# Ranking minibinder mutants against an N-acetyltransferase domain-containing protein

The target is an N-acetyltransferase domain-containing protein.

Target sequence: MQIQHQDDAQQGEFFILNDQGDRIAEFNYIWQGPEKFVANHTWVDDSLRGQGVARKLLDAAVEFARQKHVKIVPICSYVEVMFRRDKSLADVAA

Starting binder: GVEDMTDEEVEQRFAIPQGPPSAVEQRLSDLALRIVAMIQASPKGDRRALKRKYKRMFRRAMRKHGIKNRDLYRAIMYLLDNA

The two are predicted to dock like this:
Amino acid sequence: MQIQHQDDAQQGEFFILNDQGDRIAEFNYIWQGPEKFVANHTWVDDSLRGQGVARKLLDAAVEFARQKHVKIVPICSYVEVMFRRDKSLADVAA
Amino acid sequence: GVEDMTDEEVEQRFAIPQGPPSAVEQRLSDLALRIVAMIQASPKGDRRALKRKYKRMFRRAMRKHGIKNRDLYRAIMYLLDNA
């Protein structure tokens, strides 16, 4: 299972495709200036439930934020909960 | 609290959506980005009124289309508030 990344300087996403090229999981974000992006939607197809896929998408977004020296605004309720739960993510929390 | 939950418990309790935003929801997101850009290009003295106007517009549009997507609502309101 491979996470892919697209970013057009206004918004972006980390996503997973099935063998048919259909999206089956996404972490979506929107840039708010050059210093942070808003995590606004995370979804995972029912077939991937219980496999930690949402966490893998979050980890990819966190690594991206660290490399870019930017912060994540946790609007998505999943990301909000994960930031509250995992203090090791405090360096990227807006 | 949530501090004590495993990843599995968080995923189960906070029922992650099983599909992408609808076409209407995507269009609302795209419209919000364009409106934020428009507000940022406006004179600073006009921005508070523009923010109020467009926040009302998005609330009305989401209600009219029966959209109950809490994360989309919060994202749009956050983007407008910080425009």
């Amino acid at each position: 299972m491979q996470i892919q990344h697209q970013d057009d300087a206004q918004q972006g996403e980390f996503f997973i495709l099935n063998d048919q090229g259909d999206r089956i999981a996404e972490f979506n974000y929107i840039w708010q200036g050059p210093e942070k992006f808003v995590a606004n939607h995370t979804w995972v197809d029912d077939s991937l439930r219980g496999q930690g896929v949402a966490r893998k998408l979050l980890d990819a977004a966190v690594e991206f934020a660290r490399q870019k020296h930017v912060k994540i605004v946790p609007i998505c309720s999943y990301v909000e909960v994960m930031f509250r739960r995992d203090k090791s993510l405090a360096d990227v929390a807006a | 609290g949530v501090e004590d939950m495993t990843d599995e418990e968080v995923e189960q309790r906070f029922a992650i959506p099983q599909g992408p935003p609808s076409a209407v929801e995507q269009r609302l997101s795209d419209l919000a980005l364009r409106i934020v850009a428009m507000i940022q290009a406006s004179p600073k003295g006009d921005r508070r009124a523009l923010k109020r106007k467009y926040k009302r517009m998005f609330r009305r549009a989401m209600r009219k289309h029966g959209i109950k997507n809490r994360d989309l609502y919060r994202a749009i309101m956050y983007l407008l508030d910080n425009a």

All structures and outcomes here are computed predictions, not measurements.

## 1. Thr6→Ile/Asp7→Glu

What does Thr6→Ile/Asp7→Glu do where the binder's first helix begins?

Result: The mutant ranks about level with the start, which remains the running best. Binder Asp7 forms salt bridges with target Arg55 and Arg85, whereas neither Glu7 nor Ile6 holds a lasting contact. Binder Val2 and Met5 also let go, and the contacts do not explain why these losses cost so little.

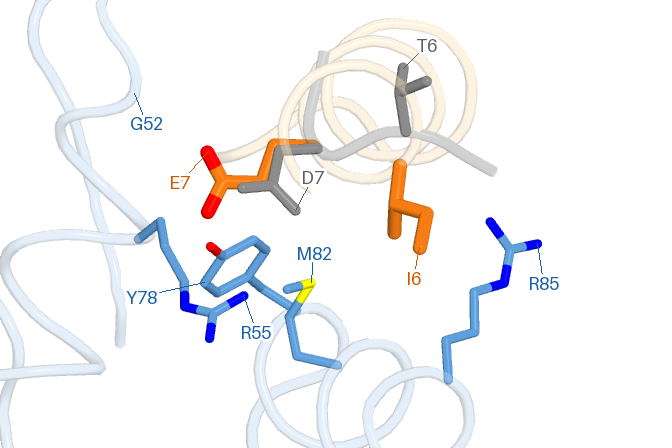
Thr6→Ile/Asp7→Glu near target Arg55 and Arg85, with old side chains gray, new ones orange and target residues blue. Each close-up shows one of several predicted models, with close polar atoms joined by dashes; the discussion ignores those that don't recur across predictions.

## 2. Glu3→Asp

Does shortening an acid in the binder's opening loop, Glu3→Asp, matter?

Result: The ranking hardly moves, and the swap is not kept. Glu3 only brushes target Arg84 and Arg85, and Asp3 only Arg85, suggesting a peripheral position where either acid serves.

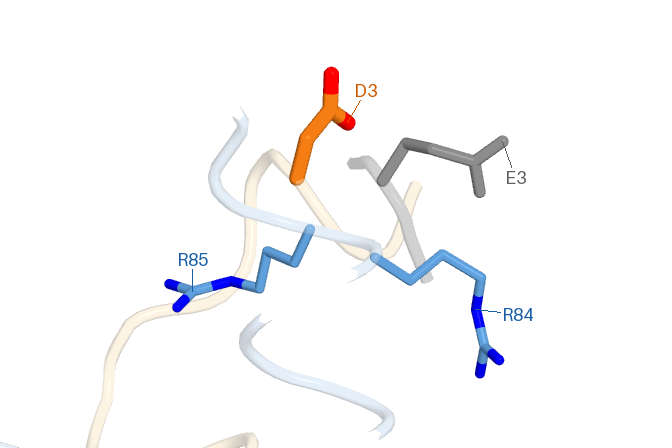
Glu3→Asp beside target Arg84 and Arg85.

## 3. Pro21→Asp/Leu79→Phe

How does the binder fare with Pro21→Asp/Leu79→Phe?

Result: It roughly ties the running best, which stays. In the loop after helix 1, Asp21 gives up proline's packing against target His41. In helix 4, the larger Phe79 keeps target Ile30 and also reaches Gln32 and Val38. The loss and gain may cancel, but neither swap is tested alone.

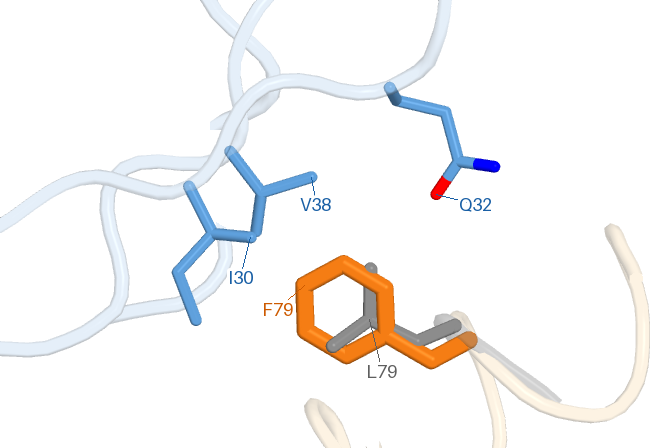
Leu79→Phe with target Ile30, Gln32 and Val38.

## 4. Gly19→Tyr/Pro20→Trp

What happens when Gly19→Tyr/Pro20→Trp puts two aromatics in that binder loop?

Result: The mutant underperforms the running best in silico and is dropped. Gly19's backbone hydrogen bond to target His41 disappears, as does Pro20's packing against target Trp43. Tyr19 finds no stable partner, and Trp20 merely grazes target Arg23. Replacing flexible glycine and rigid proline together probably reshapes the loop.

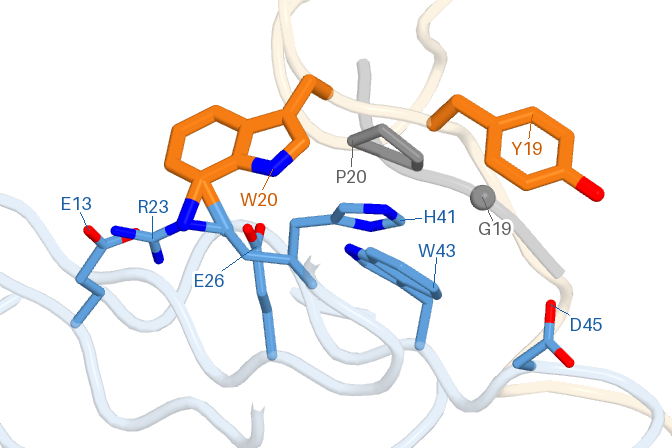
Gly19→Tyr/Pro20→Trp near target Arg23, His41 and Trp43.

## 5. Leu33→Val/Asn82→Met

Where does Leu33→Val/Asn82→Met, in binder helices 2 and 4, rank?

Result: It lands alongside the running best and is not carried forward. Val33 retains leucine's contact with target Ile30 and adds Gln10. Met82 rests against target Gln32, which Asn82 only skims, and makes a backbone hydrogen bond to it. Binder Arg74 stops packing against target Ile75, possibly offsetting these gains.

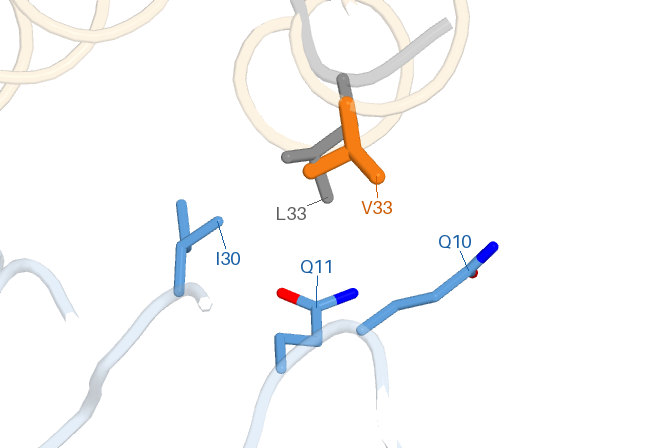
Leu33→Val beside target Gln10, Gln11 and Ile30.

## 6. Pro21→Leu

What is the effect of Pro21→Leu in the binder's loop after helix 1?

Result: This mutant ranks far better and becomes the running best. Pro21 lies against target His41; Leu21 keeps that contact, reaches target Asn28 and forms a backbone hydrogen bond to target Glu26. Leucine has a longer reach and the backbone NH that proline lacks, which plausibly improves the fit against these strands.

Elsewhere, binder Glu11 gains hydrogen bonds to the backbone of target Val53 and Ala54, while binder Ile16 leaves target Trp43 and Tyr78, so the effect may extend beyond the swapped residue.

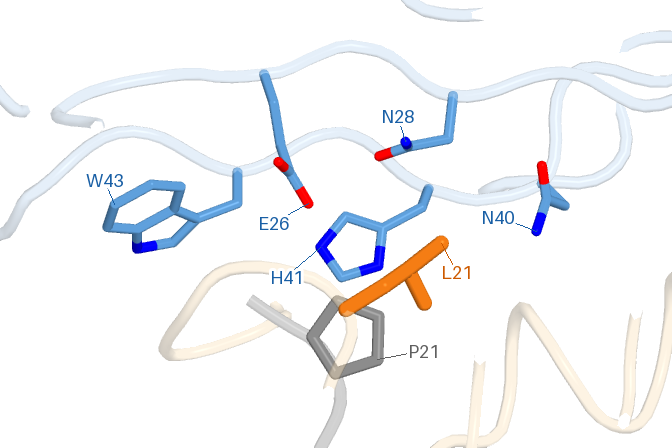
Pro21→Leu with target Glu26, Asn28 and His41.

## 7. Pro17→His/Gln18→Val

How does Pro17→His/Gln18→Val, earlier in the same loop, compare?

Result: There is no appreciable change, so neither swap is kept. His17 still meets target His41 but trades Thr42 for Trp43. Val18 preserves Gln18's backbone hydrogen bond to target Trp43, an interaction that needs no particular side chain.

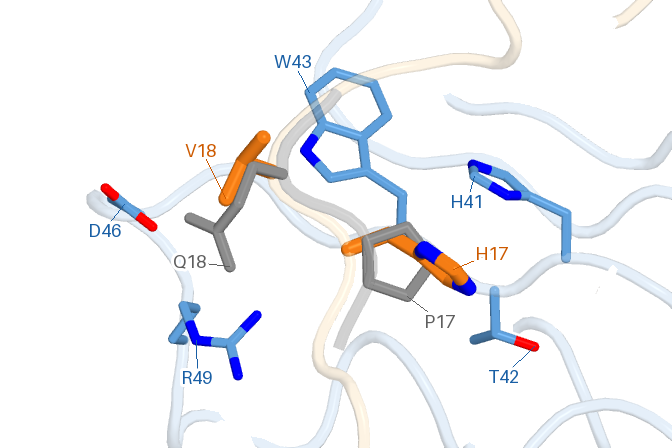
Pro17→His/Gln18→Val near target His41, Thr42 and Trp43.

## 8. Glu8→Ser/Glu11→Asn

What follows from Glu8→Ser/Glu11→Asn in binder helix 1?

Result: The pair scores below the running best and is set aside. Glu8 lies against target Gly50 and Gln51, while Glu11 hydrogen-bonds to the target backbone from Gly50 through Ala54. The shorter, neutral replacements lose all of this. Carboxylates suit the exposed NH groups where a helix begins, so losing Glu11 may matter, though the swaps are not separated.

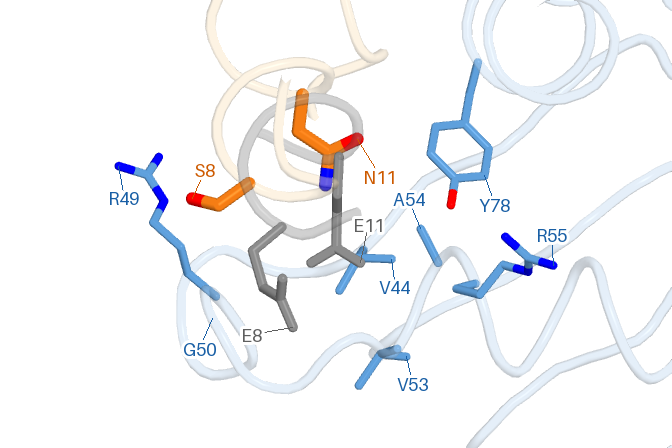
Glu8→Ser/Glu11→Asn beside target Gly50, Val53 and Ala54.

## 9. Asp71→Thr

Does Asp71→Thr in binder helix 4 change the ranking?

Result: It ranks worse, and Asp71 stays. Aspartate hydrogen-bonds to both the backbone and side chain of target Ser77. Threonine packs against target Asn40, Ile75 and Cys76 but makes neither bond, and binder Arg74 loses its salt bridge to target Glu80. Extra packing apparently cannot replace this polar network.

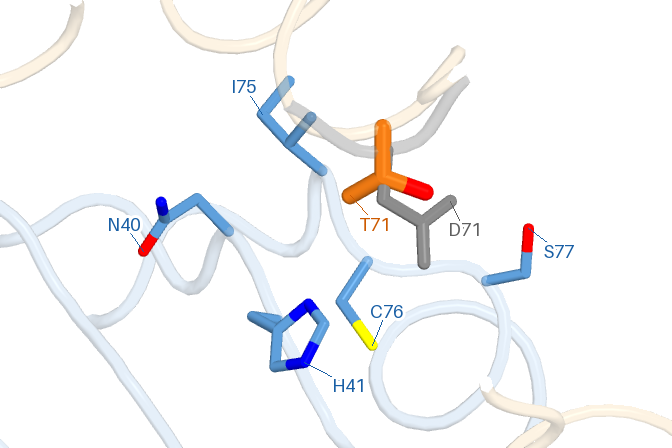
Asp71→Thr with target Asn40, Ile75, Cys76 and Ser77.

## 10. Phe14→Tyr

What does adding a hydroxyl through Phe14→Tyr do in binder helix 1?

Result: The mutant is on a par with the running best, which keeps Phe14. Phenylalanine sits against target Tyr78 and Val81. Tyrosine retains Val81 and meets Tyr78 through a hydrogen bond between backbones instead, so the hydroxyl seems to add little.

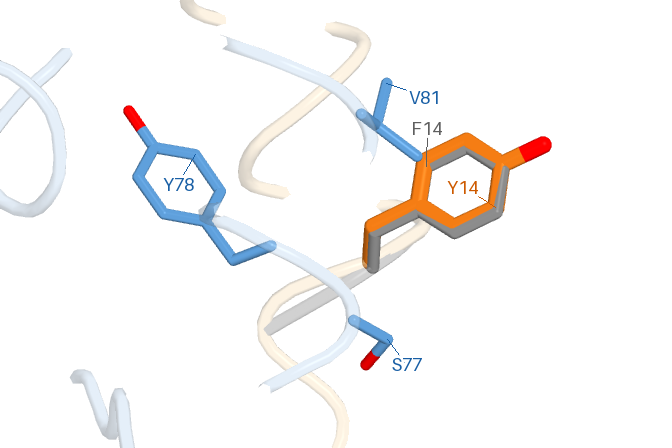
Phe14→Tyr near target Ser77, Tyr78 and Val81.

## 11. Phe14→Met/Gln26→Lys

How does Phe14→Met/Gln26→Lys, in binder helices 1 and 2, perform?

Result: It underperforms in silico and is discarded. Met14 keeps target Val81 but exchanges Tyr78 for contacts with Ser77 and Arg49. Lys26 replaces a hydrogen bond to target Gln11 with a salt bridge to Glu13, while approaching the positive target Arg23. Either lost aromatic packing or charge repulsion could be responsible.

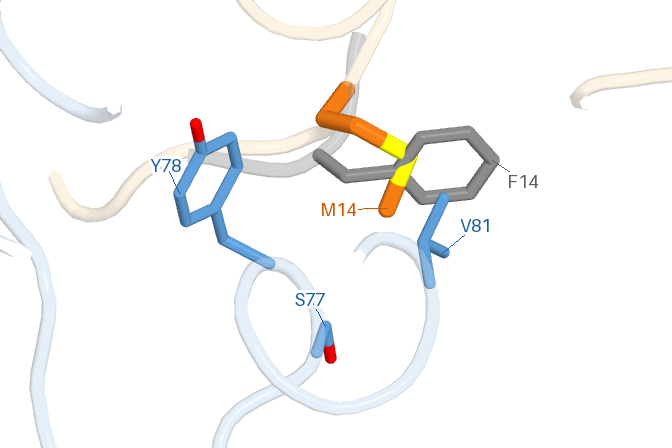
Phe14→Met beside target Ser77, Tyr78 and Val81.

## 12. Pro20→Leu/Leu33→Ile

What comes of Pro20→Leu/Leu33→Ile, in the binder's loop and helix 2?

Result: The mutant outperforms the running best in silico and takes its place. Leu20 keeps proline's packing against target Trp43 and extends to Arg23. Ile33 touches target Gln10, Gln11 and Ile30, just as Leu33 does. Added reach in the loop is a plausible cause, but neither swap can be credited alone.

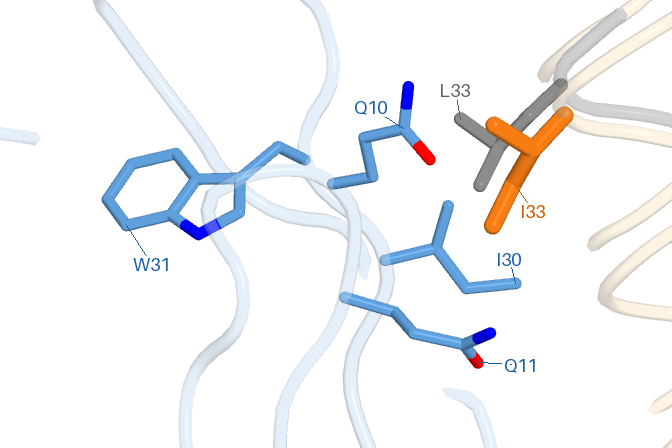
Leu33→Ile with target Gln10, Gln11 and Ile30.

## 13. Asp71→Leu

What if Asp71→Leu makes this position in binder helix 4 hydrophobic?

Result: The mutant scores far below the running best and is dropped. Its complex cannot be modelled reliably, so its contacts are unknown. Leucine's side chain cannot reproduce aspartate's hydrogen bonds to target Ser77, a likely reason for the fall.

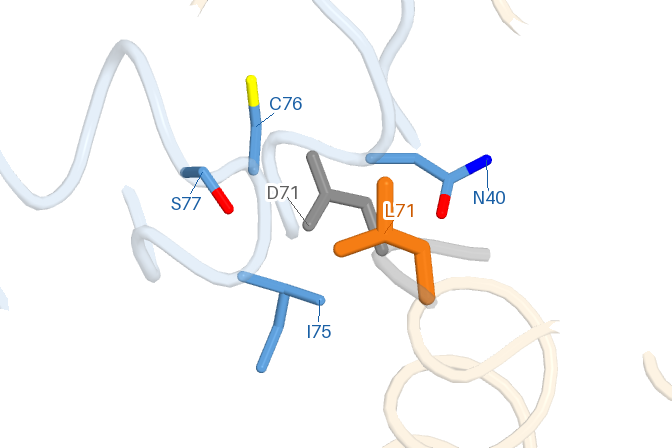
Asp71→Leu near target Cys76 and Ser77.

## 14. Asp71→Ala

How does a smaller side chain, Asp71→Ala, fare there?

Result: It also ranks far worse, leaving the running best intact. Ala71 touches target Cys76 but loses Ser77, and binder Ala75 loses target Asn40. With threonine, leucine and alanine all falling short, aspartate's polar chemistry appears more important than size alone.

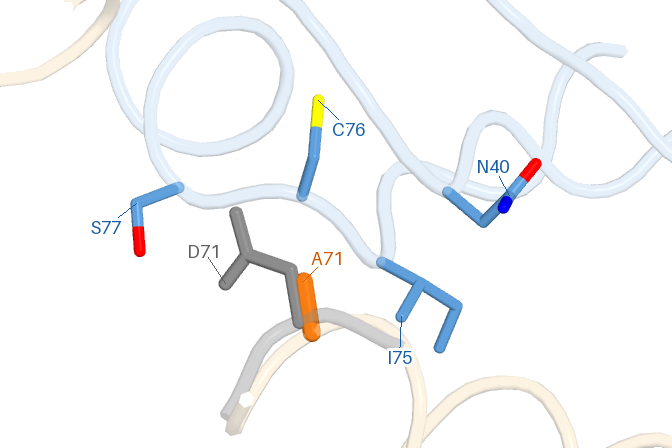
Asp71→Ala beside target Asn40, Cys76 and Ser77.

## 15. Ser29→Ile/Ala32→Leu

What do the larger side chains of Ser29→Ile/Ala32→Leu do in binder helix 2?

Result: This pair scores above the running best, and both swaps are carried forward. Ile29 packs against target Ile30, which serine only skims, and Leu32 brushes the same residue where alanine has no lasting contact. Binder Tyr78 also shifts a hydrogen bond from target Lys36 to Gln32. Together, the swaps probably cover a hydrophobic patch more fully.

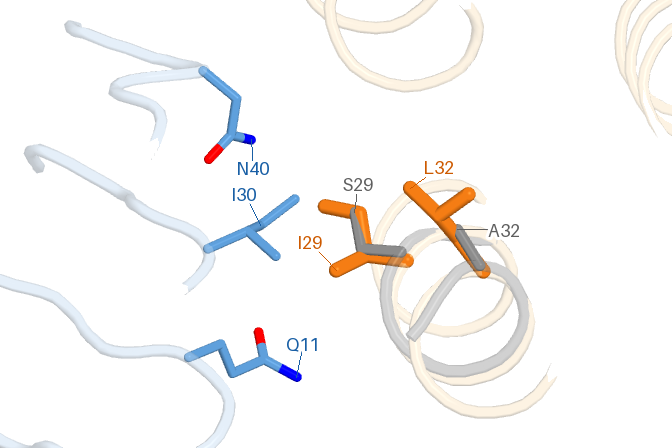
Ser29→Ile/Ala32→Leu with target Gln11, Ile30 and Asn40.

## 16. Thr6→Ser/Asn82→Met

Does Thr6→Ser/Asn82→Met, near the binder's two ends, make a difference?

Result: The ranking is essentially unchanged, and neither swap is adopted. Before and after, binder position 6 only grazes target Arg85 and position 82 only grazes target Gln32, consistent with minor roles for both.

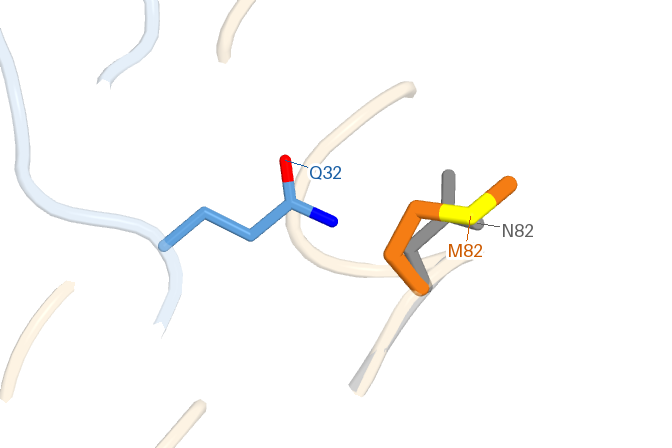
Asn82→Met near target Gln32.

## 17. Gly19→Gln/Arg74→Lys

Where does Gly19→Gln/Arg74→Lys leave the binder?

Result: It comes out about even, and the running best stands. In the loop, Gln19 preserves the backbone hydrogen bond to target His41. In helix 4, Lys74 still packs against target Ile75 and bonds to its backbone, but lacks arginine's salt bridge to target Glu80. That bridge may therefore be dispensable.

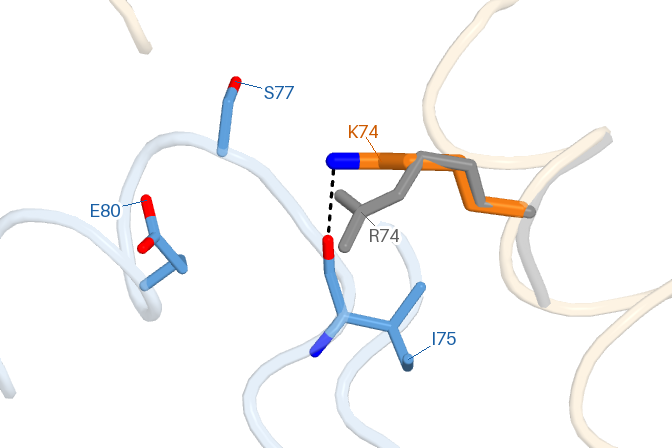
Arg74→Lys beside target Ile75 and Glu80.

## 18. Leu20→Ile

Does moving a side-chain branch with Leu20→Ile affect the binder's loop?

Result: The two rank much alike, so Leu20 stays. Both isomers lie against target Arg23 and Trp43, suggesting that this surface accepts either shape.

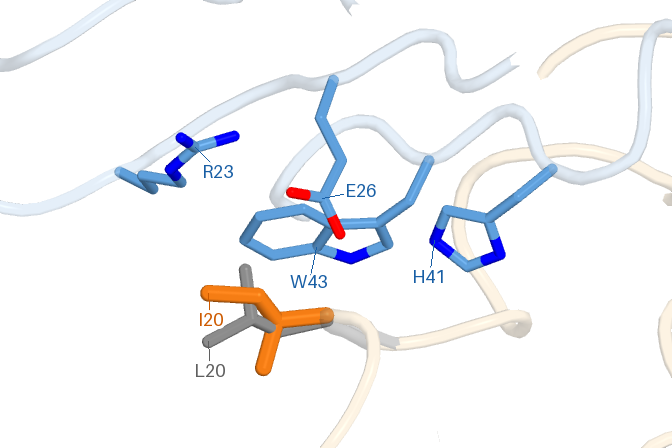
Leu20→Ile with target Arg23 and Trp43.

## 19. Thr6→Asp/Asp7→Glu

How does Thr6→Asp/Asp7→Glu compare at the start of binder helix 1?

Result: It roughly matches the running best and is not kept. Asp6, like threonine, only brushes target Arg85. Glu7 retains the salt bridge to target Arg55 but loses that to Arg85, packs against target Met82 and nears the like-charged target Asp86. As in mutant 1, aspartate's exact pairing seems unnecessary.

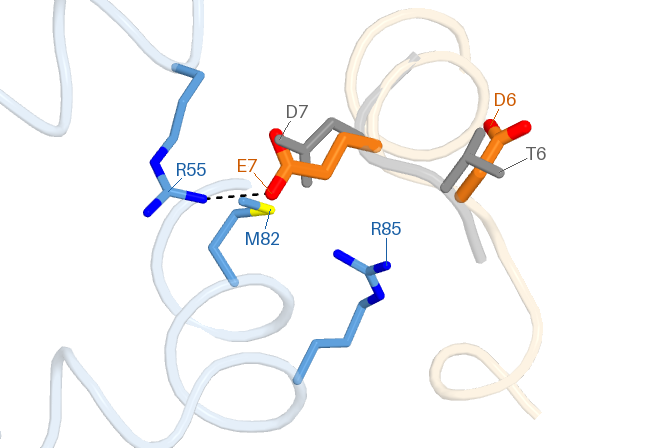
Thr6→Asp/Asp7→Glu near target Arg55, Met82 and Arg85.

## What does this target want from a binder?

The overall best is mutant 15, which carries Pro20→Leu/Pro21→Leu/Ser29→Ile/Ala32→Leu/Leu33→Ile. It ranks far better than the start, and its interface is modelled with confidence.

Final binder: GVEDMTDEEVEQRFAIPQGLLSAVEQRLIDLLIRIVAMIQASPKGDRRALKRKYKRMFRRAMRKHGIKNRDLYRAIMYLLDNA

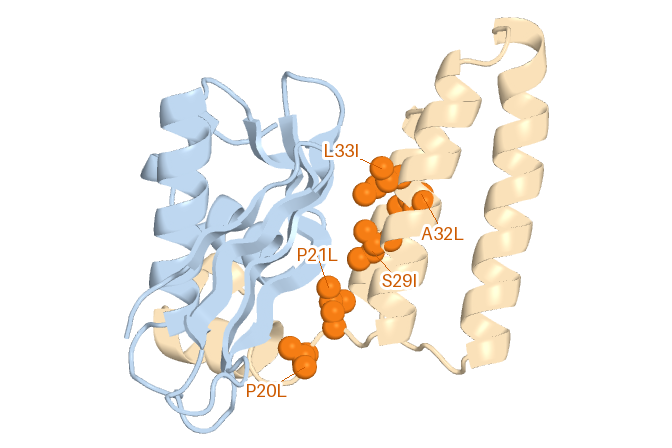
The final complex, with the target pale blue, the binder pale orange and side chains that differ from the start as orange spheres.

The predictions most clearly favor two binder residues: Leu21, against target Asn28 and His41 with a backbone bond to Glu26, and Asp71, hydrogen-bonded to target Ser77.

Less directly, they favor leucine or isoleucine at binder position 20 over target Arg23 and Trp43, and aliphatic side chains at binder positions 29, 32 and 33 around target Ile30. They also favor keeping binder Glu8 and Glu11 along target Gly50 to Ala54, and an aromatic at binder position 14 against target Val81. Binder Val10 and Tyr78 pack broadly in the model but are never varied.

The predictions disfavor replacing binder Asp71, shortening and neutralizing Glu8 and Glu11 together, placing aromatics at both 19 and 20, or combining Met14 with Lys26. The swaps tried near the binder's ends make little predicted difference.